Target, a retroviral aspartyl protease from a Chloroflexota bacterium: MGLFRQQIEVANLDRETSLQISAVVDTGSFYMMLPTHVLRALRVEPLDSRVFELADGSLVEMEYGHVWVTIGDQRIITIVTFGDNEGPSLLGAYTLEGLALAVDPVGERLVPRTLLLV

Starting minibinder, 63 residues: MYIVITVDDDEVTITFFLRDDKTGEEYELKKKFPKENAGNLRYIAKKFAEALESYEELREAAQ

Structure prediction before any mutation:
Amino acid sequence: MGLFRQQIEVANLDRETSLQISAVVDTGSFYMMLPTHVLRALRVEPLDSRVFELADGSLVEMEYGHVWVTIGDQRIITIVTFGDNEGPSLLGAYTLEGLALAVDPVGERLVPRTLLLV
Amino acid sequence: MYIVITVDDDEVTITFFLRDDKTGEEYELKKKFPKENAGNLRYIAKKFAEALESYEELREAAQ
């Protein structure tokens, strides 16, 4: 699984506040994760908390919410988890699917794809 | 830090180009509002104040 960085625009739901950031593209992660202070700077409100299972099988409770994510001319509202302030910004598989983007691991870039309906 | 204001058909965008003095990391923080508010200086001042609060959040975590 190759990791690379992608410039993305993230905005709160009213799209009034946005930030251009560099996120690690990690298809081993399902949901987008941003540091909590970044989400606070965007004025994103947590919707609720949920227990998530980490790759080692351990459980963690995390707040989550929603943000607009824009890459190029593609934009979607996606689920974002409130990560540690010193943690990474991750662009996960769920968000890439919604943007109709796939990873080109050889070129280490995102490429368009056709979404499956069924 | 420098600030660029752009106006298109429907909205005004205030873009703050920021640099973290400790890491050299650069940020683009944007505040957008409808074009009909572009003549309202109190409204614009409020949006700048909100942007500064957002900047403070980013700066505190960088320490």

The site combines an exposed strand edge, around the target's Glu16 to Gln20, with a neighbouring helix that carries His37, Val38, Arg40 and Ala41 and leads to Arg43. The binder lays its third strand along that edge, pairing backbone to backbone, and rests its own helix against the target's.

All the structures and outcomes here come from computational prediction, and real binding may differ. Each round mutates the best binder so far, called the reference, and is judged against it.

Round 1 tries L29W on the binder's pairing strand, where Leu29 packs against the target's Leu19. The mutation is predicted to be severely damaging, and the model can no longer place the binder with confidence. Tryptophan is hydrophobic too, but its double ring is probably too bulky for a space that suits leucine.

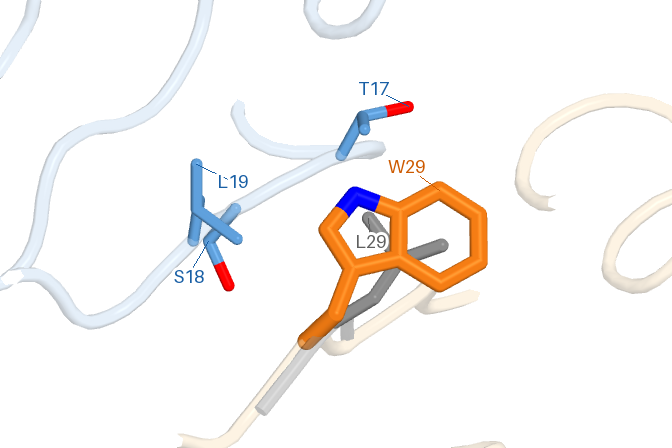
L29W beside target Thr17, Ser18 and Leu19, with the old side chain gray, the new one orange and the target's residues blue. These views use one predicted model apiece and draw its polar contacts as dashes; some don't hold up in repeat predictions, and the text doesn't count them.

Round 2 makes E28R/K30E. The binder's Glu28 and Lys30 form backbone hydrogen bonds with target Gln20 and Ser18, respectively. The pair is predicted to be tolerated, with no real change, so the reference stays. Both backbone bonds survive. Arg28 adds packing on Gln20, while Glu30 adds a hydrogen bond to Ser18 but sits near the target's like-charged Glu9. These effects may cancel, or each may matter little.

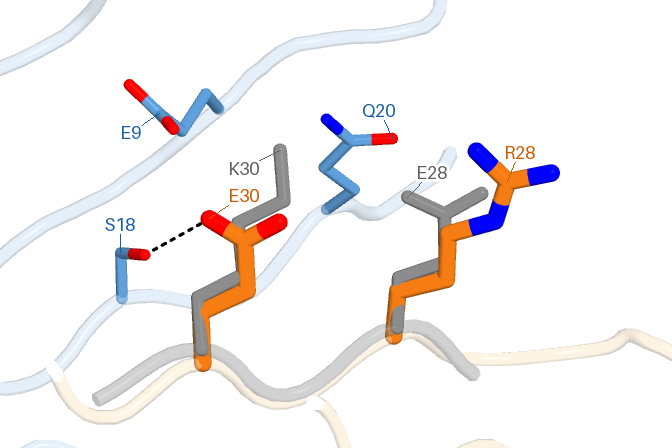
E28R/K30E with target Glu9, Ser18 and Gln20.

In round 3, E28I alone replaces the glutamate whose backbone pairs with target Gln20. This is a predicted gain, and it becomes the reference. Ile28 keeps the hydrogen bond and also packs against Gln20. Arginine made similar contacts, so the advantage may owe something to isoleucine's branched shape, which favors a strand.

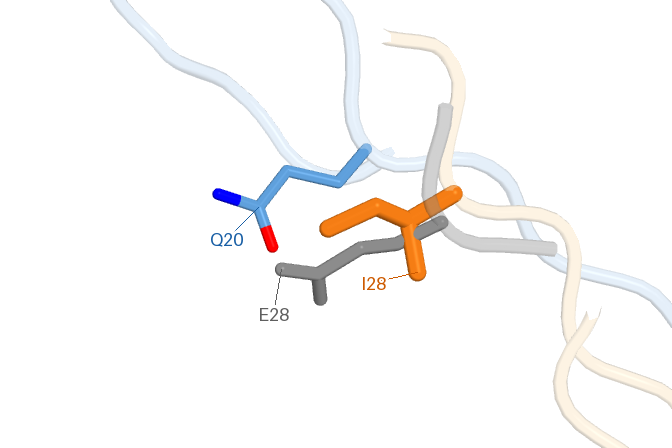
E28I next to target Gln20.

Round 4 moves to the binder's helix with L58Q. Leu58 nestles against the target's Leu19, Val38 and Ala41, bridging strand and helix. The predicted loss is large, with no reliable docking left. Glutamine's amide needs hydrogen-bond partners, and this greasy patch presumably offers none.

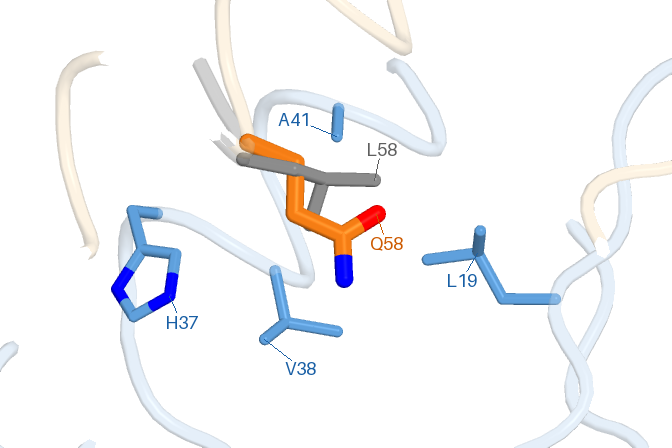
L58Q among target Leu19, His37, Val38 and Ala41.

Round 5 returns to the leucine that touches target Leu19, this time with L29S. It is predicted to diminish binding sharply, and the binder's position becomes uncertain. Small, polar serine likely leaves a gap, so this position seems sensitive to too little side chain as well as too much.

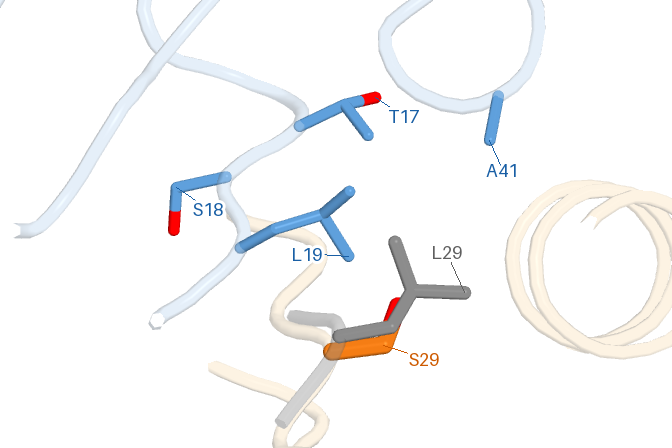
L29S near target Thr17, Leu19 and Ala41.

Round 6 combines K31P/K32R/A61G. The binder's Lys31 packs on and hydrogen-bonds to target Thr17, near the like-charged Arg43. Its Lys32 pairs with the backbone of target Glu16, and its Ala61 touches target His37. Together the mutations are predicted to be damaging, and no trustworthy complex emerges. Proline can distort a strand and glycine can loosen a helix, but this round cannot assign the blame.

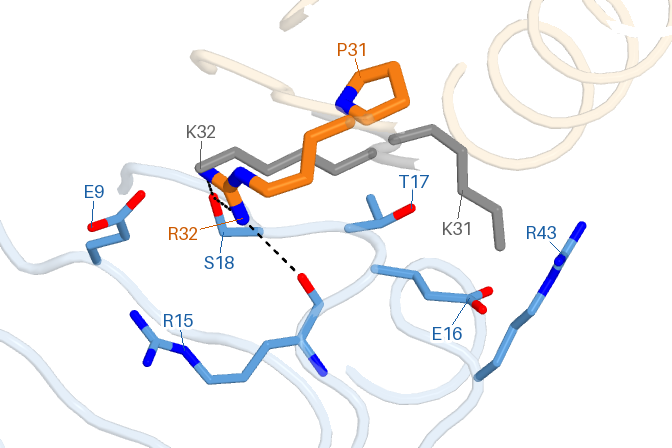
The K31P/K32R mutations with target Glu9, Glu16, Thr17, Ser18 and Arg43.

Round 7 changes only the lysine that contacts target Thr17, through K31F. The result is a predicted loss, again without a dependable binding geometry. Phenylalanine has neither lysine's charge nor its hydrogen-bonding tip, and a rigid ring may sit poorly among these polar neighbours.

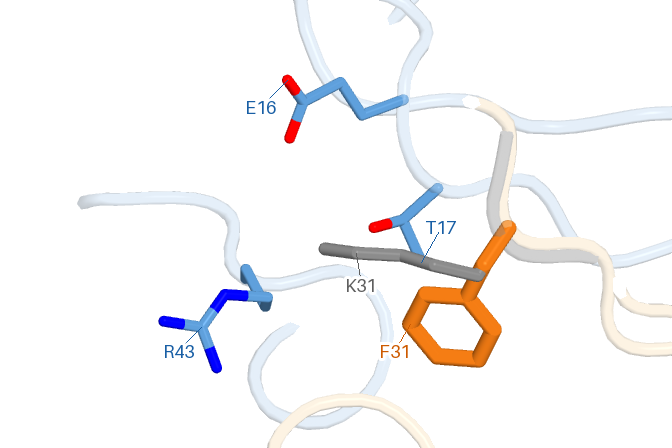
K31F facing target Glu16, Thr17 and Arg43.

Round 8 brings E25W/E50L. The binder's Glu25 has no lasting contact with the target, while its Glu50 lies against target Arg43. This combination is predicted to be very damaging, leaving the docking unresolved. Trading two acids for hydrophobic residues may weaken attraction to the target's arginines, though either mutation could be responsible.

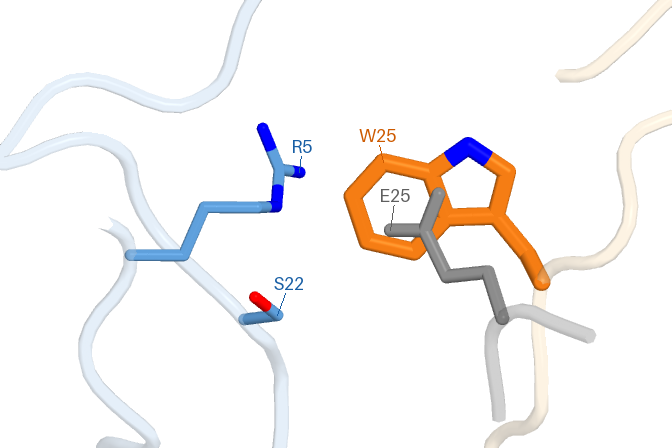
E25W near target Arg5 and Ser22, with the variant laid onto the earlier design's pose.

Round 9 tests L29F at the contact with target Leu19. It is predicted to diminish binding, though less drastically than tryptophan or serine. The binder still docks: Phe29 touches both Thr17 and Leu19 on the target, and the binder's Lys31 now packs on target Glu16. The added contacts do not explain a loss, but the flat ring may simply fit less comfortably than leucine.

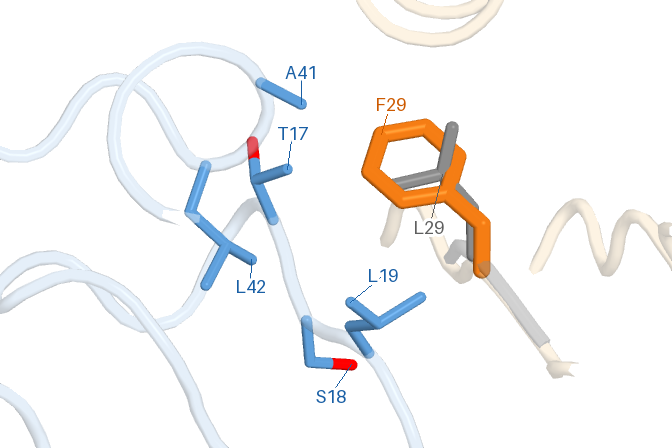
L29F with target Thr17, Leu19, Ala41 and Leu42.

Round 10 pairs E25D/E57I. The binder's Glu25 still lacks a steady partner, and its Glu57 packs on target Arg40 and Ala41. The pair is predicted to be advantageous and is carried forward. Ile57 keeps both contacts and reaches target His37 as well, while Asp25 just grazes target Arg5. The binder's Lys31 also gains packing and a salt bridge with target Glu16. Better nonpolar coverage of the target helix is a plausible reason, although neither mutation is tested alone.

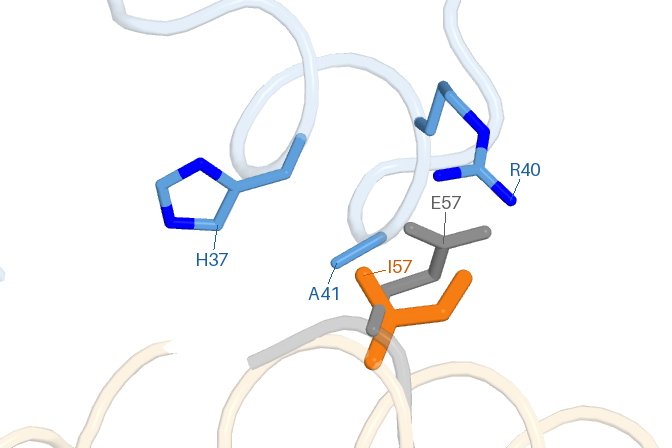
E57I against target His37, Arg40 and Ala41.

Round 11 applies L29M/K47R/E50P. The binder's Leu29 rests on target Leu19, its Lys47 forms a salt bridge with target Glu16, and its Glu50 lies near that same acid while packing on target Arg43. A large predicted loss follows, and the model finds no convincing placement. Proline within the helix is a natural suspect because it breaks the backbone hydrogen bonding, but the other two mutations may contribute.

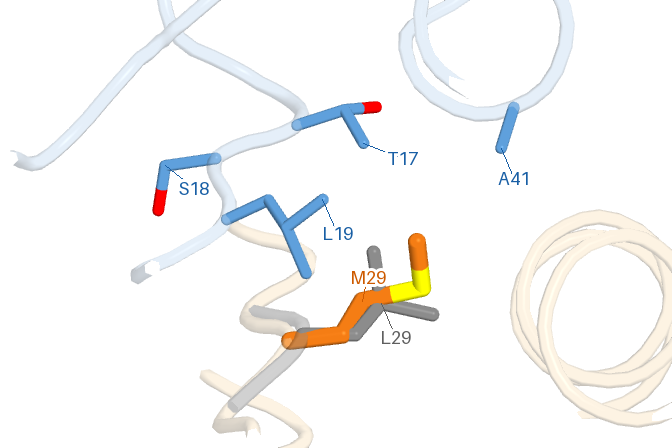
L29M beside target Thr17, Leu19 and Ala41.

In round 12, L58K replaces the leucine that sits on target Leu19, Val38 and Ala41. Predicted binding is greatly diminished, and the complex is again poorly defined. Glutamine and lysine both put a polar tip into this hydrophobic patch, which likely explains their shared outcome.

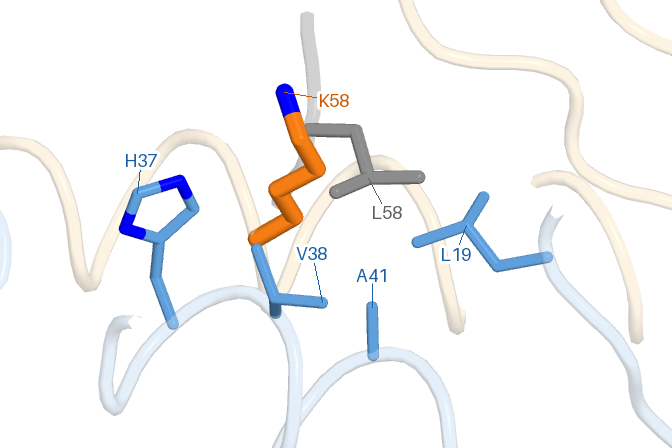
L58K among target Leu19, His37, Val38 and Ala41.

Round 13 takes K31P on its own. The binder's Lys31 now packs on target Glu16 and Thr17, with a salt bridge to the first and a hydrogen bond to the second. The mutation is predicted to be severely damaging, with no firm docking. Like phenylalanine, proline cannot make those polar side-chain contacts, and it probably also bends the pairing strand.

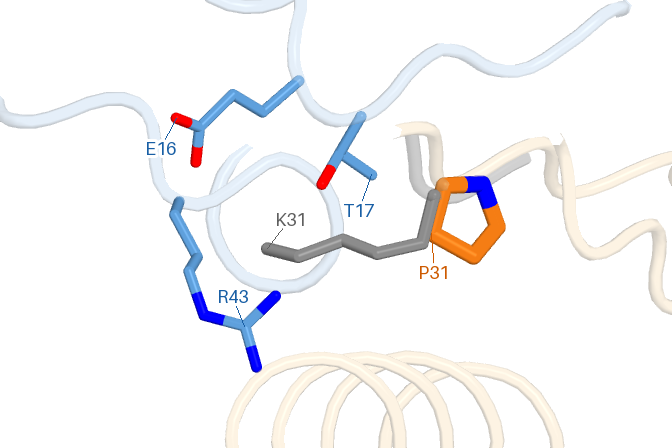
K31P facing target Glu16, Thr17 and Arg43.

Round 14 alters three hydrophobic contacts with L29Y/I57V/L58I. The binder's Leu29 touches target Leu19, its Ile57 covers target His37, Arg40 and Ala41, and its Leu58 meets target Leu19, Val38 and Ala41. The predicted loss is steep, and the binder has no well-supported position. Tyrosine fits the poor showing of rings at position 29, but the shorter valine or differently branched isoleucine could also spoil the packing.

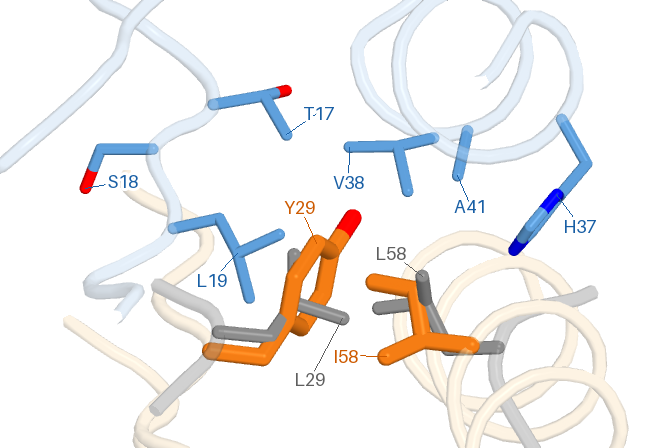
The L29Y/L58I mutations with target Thr17, Leu19, His37, Val38 and Ala41.

Round 15 makes L41K, at a position in the binder's helix with no steady target contact. It is predicted to boost binding and joins the reference. Lys41 makes no lasting contact either, so the interface offers no explanation. An effect on the binder's own fold or overall charge is possible.

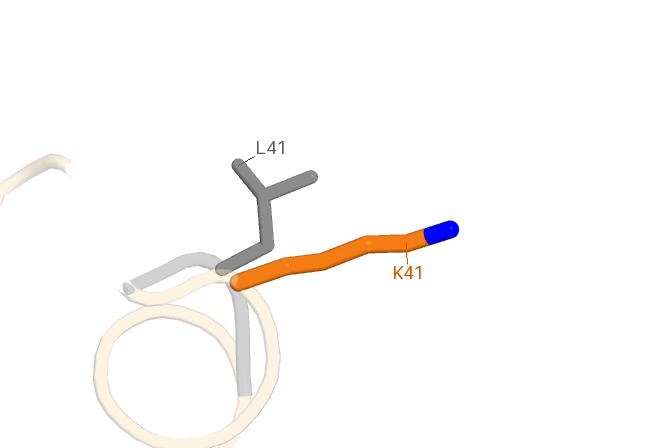
L41K, with no target residue close enough to be drawn.

Round 16 introduces D20S/K32R/A62L. The binder's Asp20 and Ala62 have no consistent target partners, while its Lys32 pairs with the backbone of target Glu16. The trio gives a predicted gain and is kept. Arg32 preserves the backbone bond and adds a salt bridge to target Glu9 and a hydrogen bond to target Ser18, as its broad guanidinium group is well suited to do. Ser20 and Leu62 add no steady contacts. Arginine is therefore the likeliest contributor, though it is never isolated, and its presence in round 6 shows how a losing combination can say little about one member.

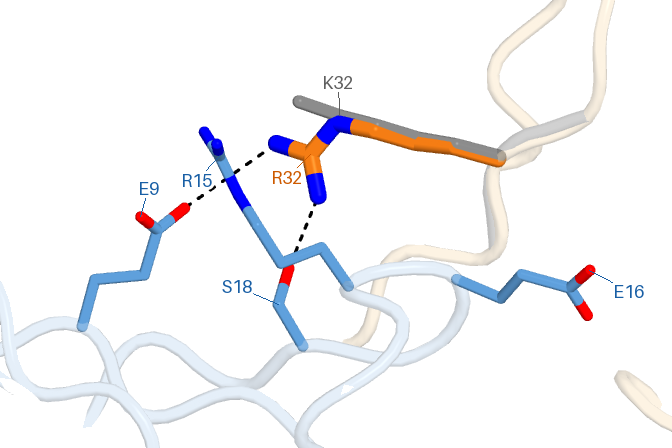
K32R with target Glu9, Arg15, Glu16 and Ser18.

The best design overall carries D20S/E25D/E28I/K32R/L41K/E57I/A62L and is predicted to bind far better than the starting one, with a confidently modelled interface. In it, the binder's Asp25 forms a salt bridge with target Arg5, and its Tyr27 packs on target Leu19 and Ile21.

Final sequence: MYIVITVDDDEVTITFFLRSDKTGDEYILKKRFPKENAGNKRYIAKKFAEALESYEILREALQ

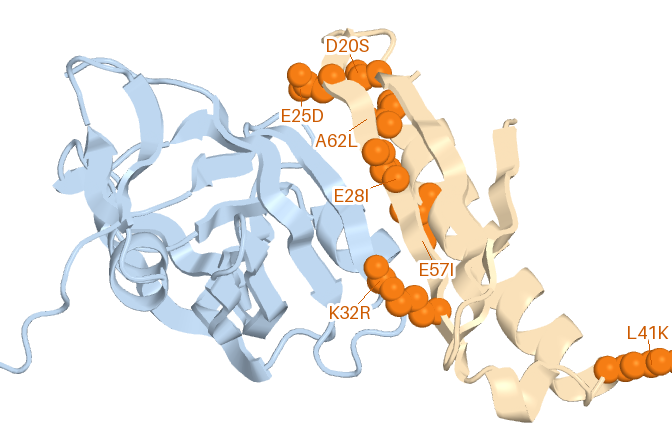
The whole final complex, with the target pale blue, the binder pale orange and side chains that differ from the start as orange spheres.

The predictions favor a binder that pairs an unbroken strand with the target's Glu16, Ser18 and Gln20, through binder positions 32, 30 and 28. At the hydrophobic centre, around target Leu19, Val38 and Ala41, they favor leucine at both 29 and 58. Isoleucine suits binder position 28 and appears to suit 57, against the target helix.

Around that centre, the favored design matches charges. Its Lys31 and Lys47 meet target Glu16, its Arg32 meets target Glu9, and its Asp25 and Glu53 meet target Arg5 and Arg43, although most of these pairings are not tested individually. Away from the interface, lysine is preferred to leucine at binder position 41.

The predictions argue against aromatic rings or serine at binder position 29, polar or charged side chains at 58, and phenylalanine or proline at 31. Proline in the contacting helix is also suspect, on weaker evidence.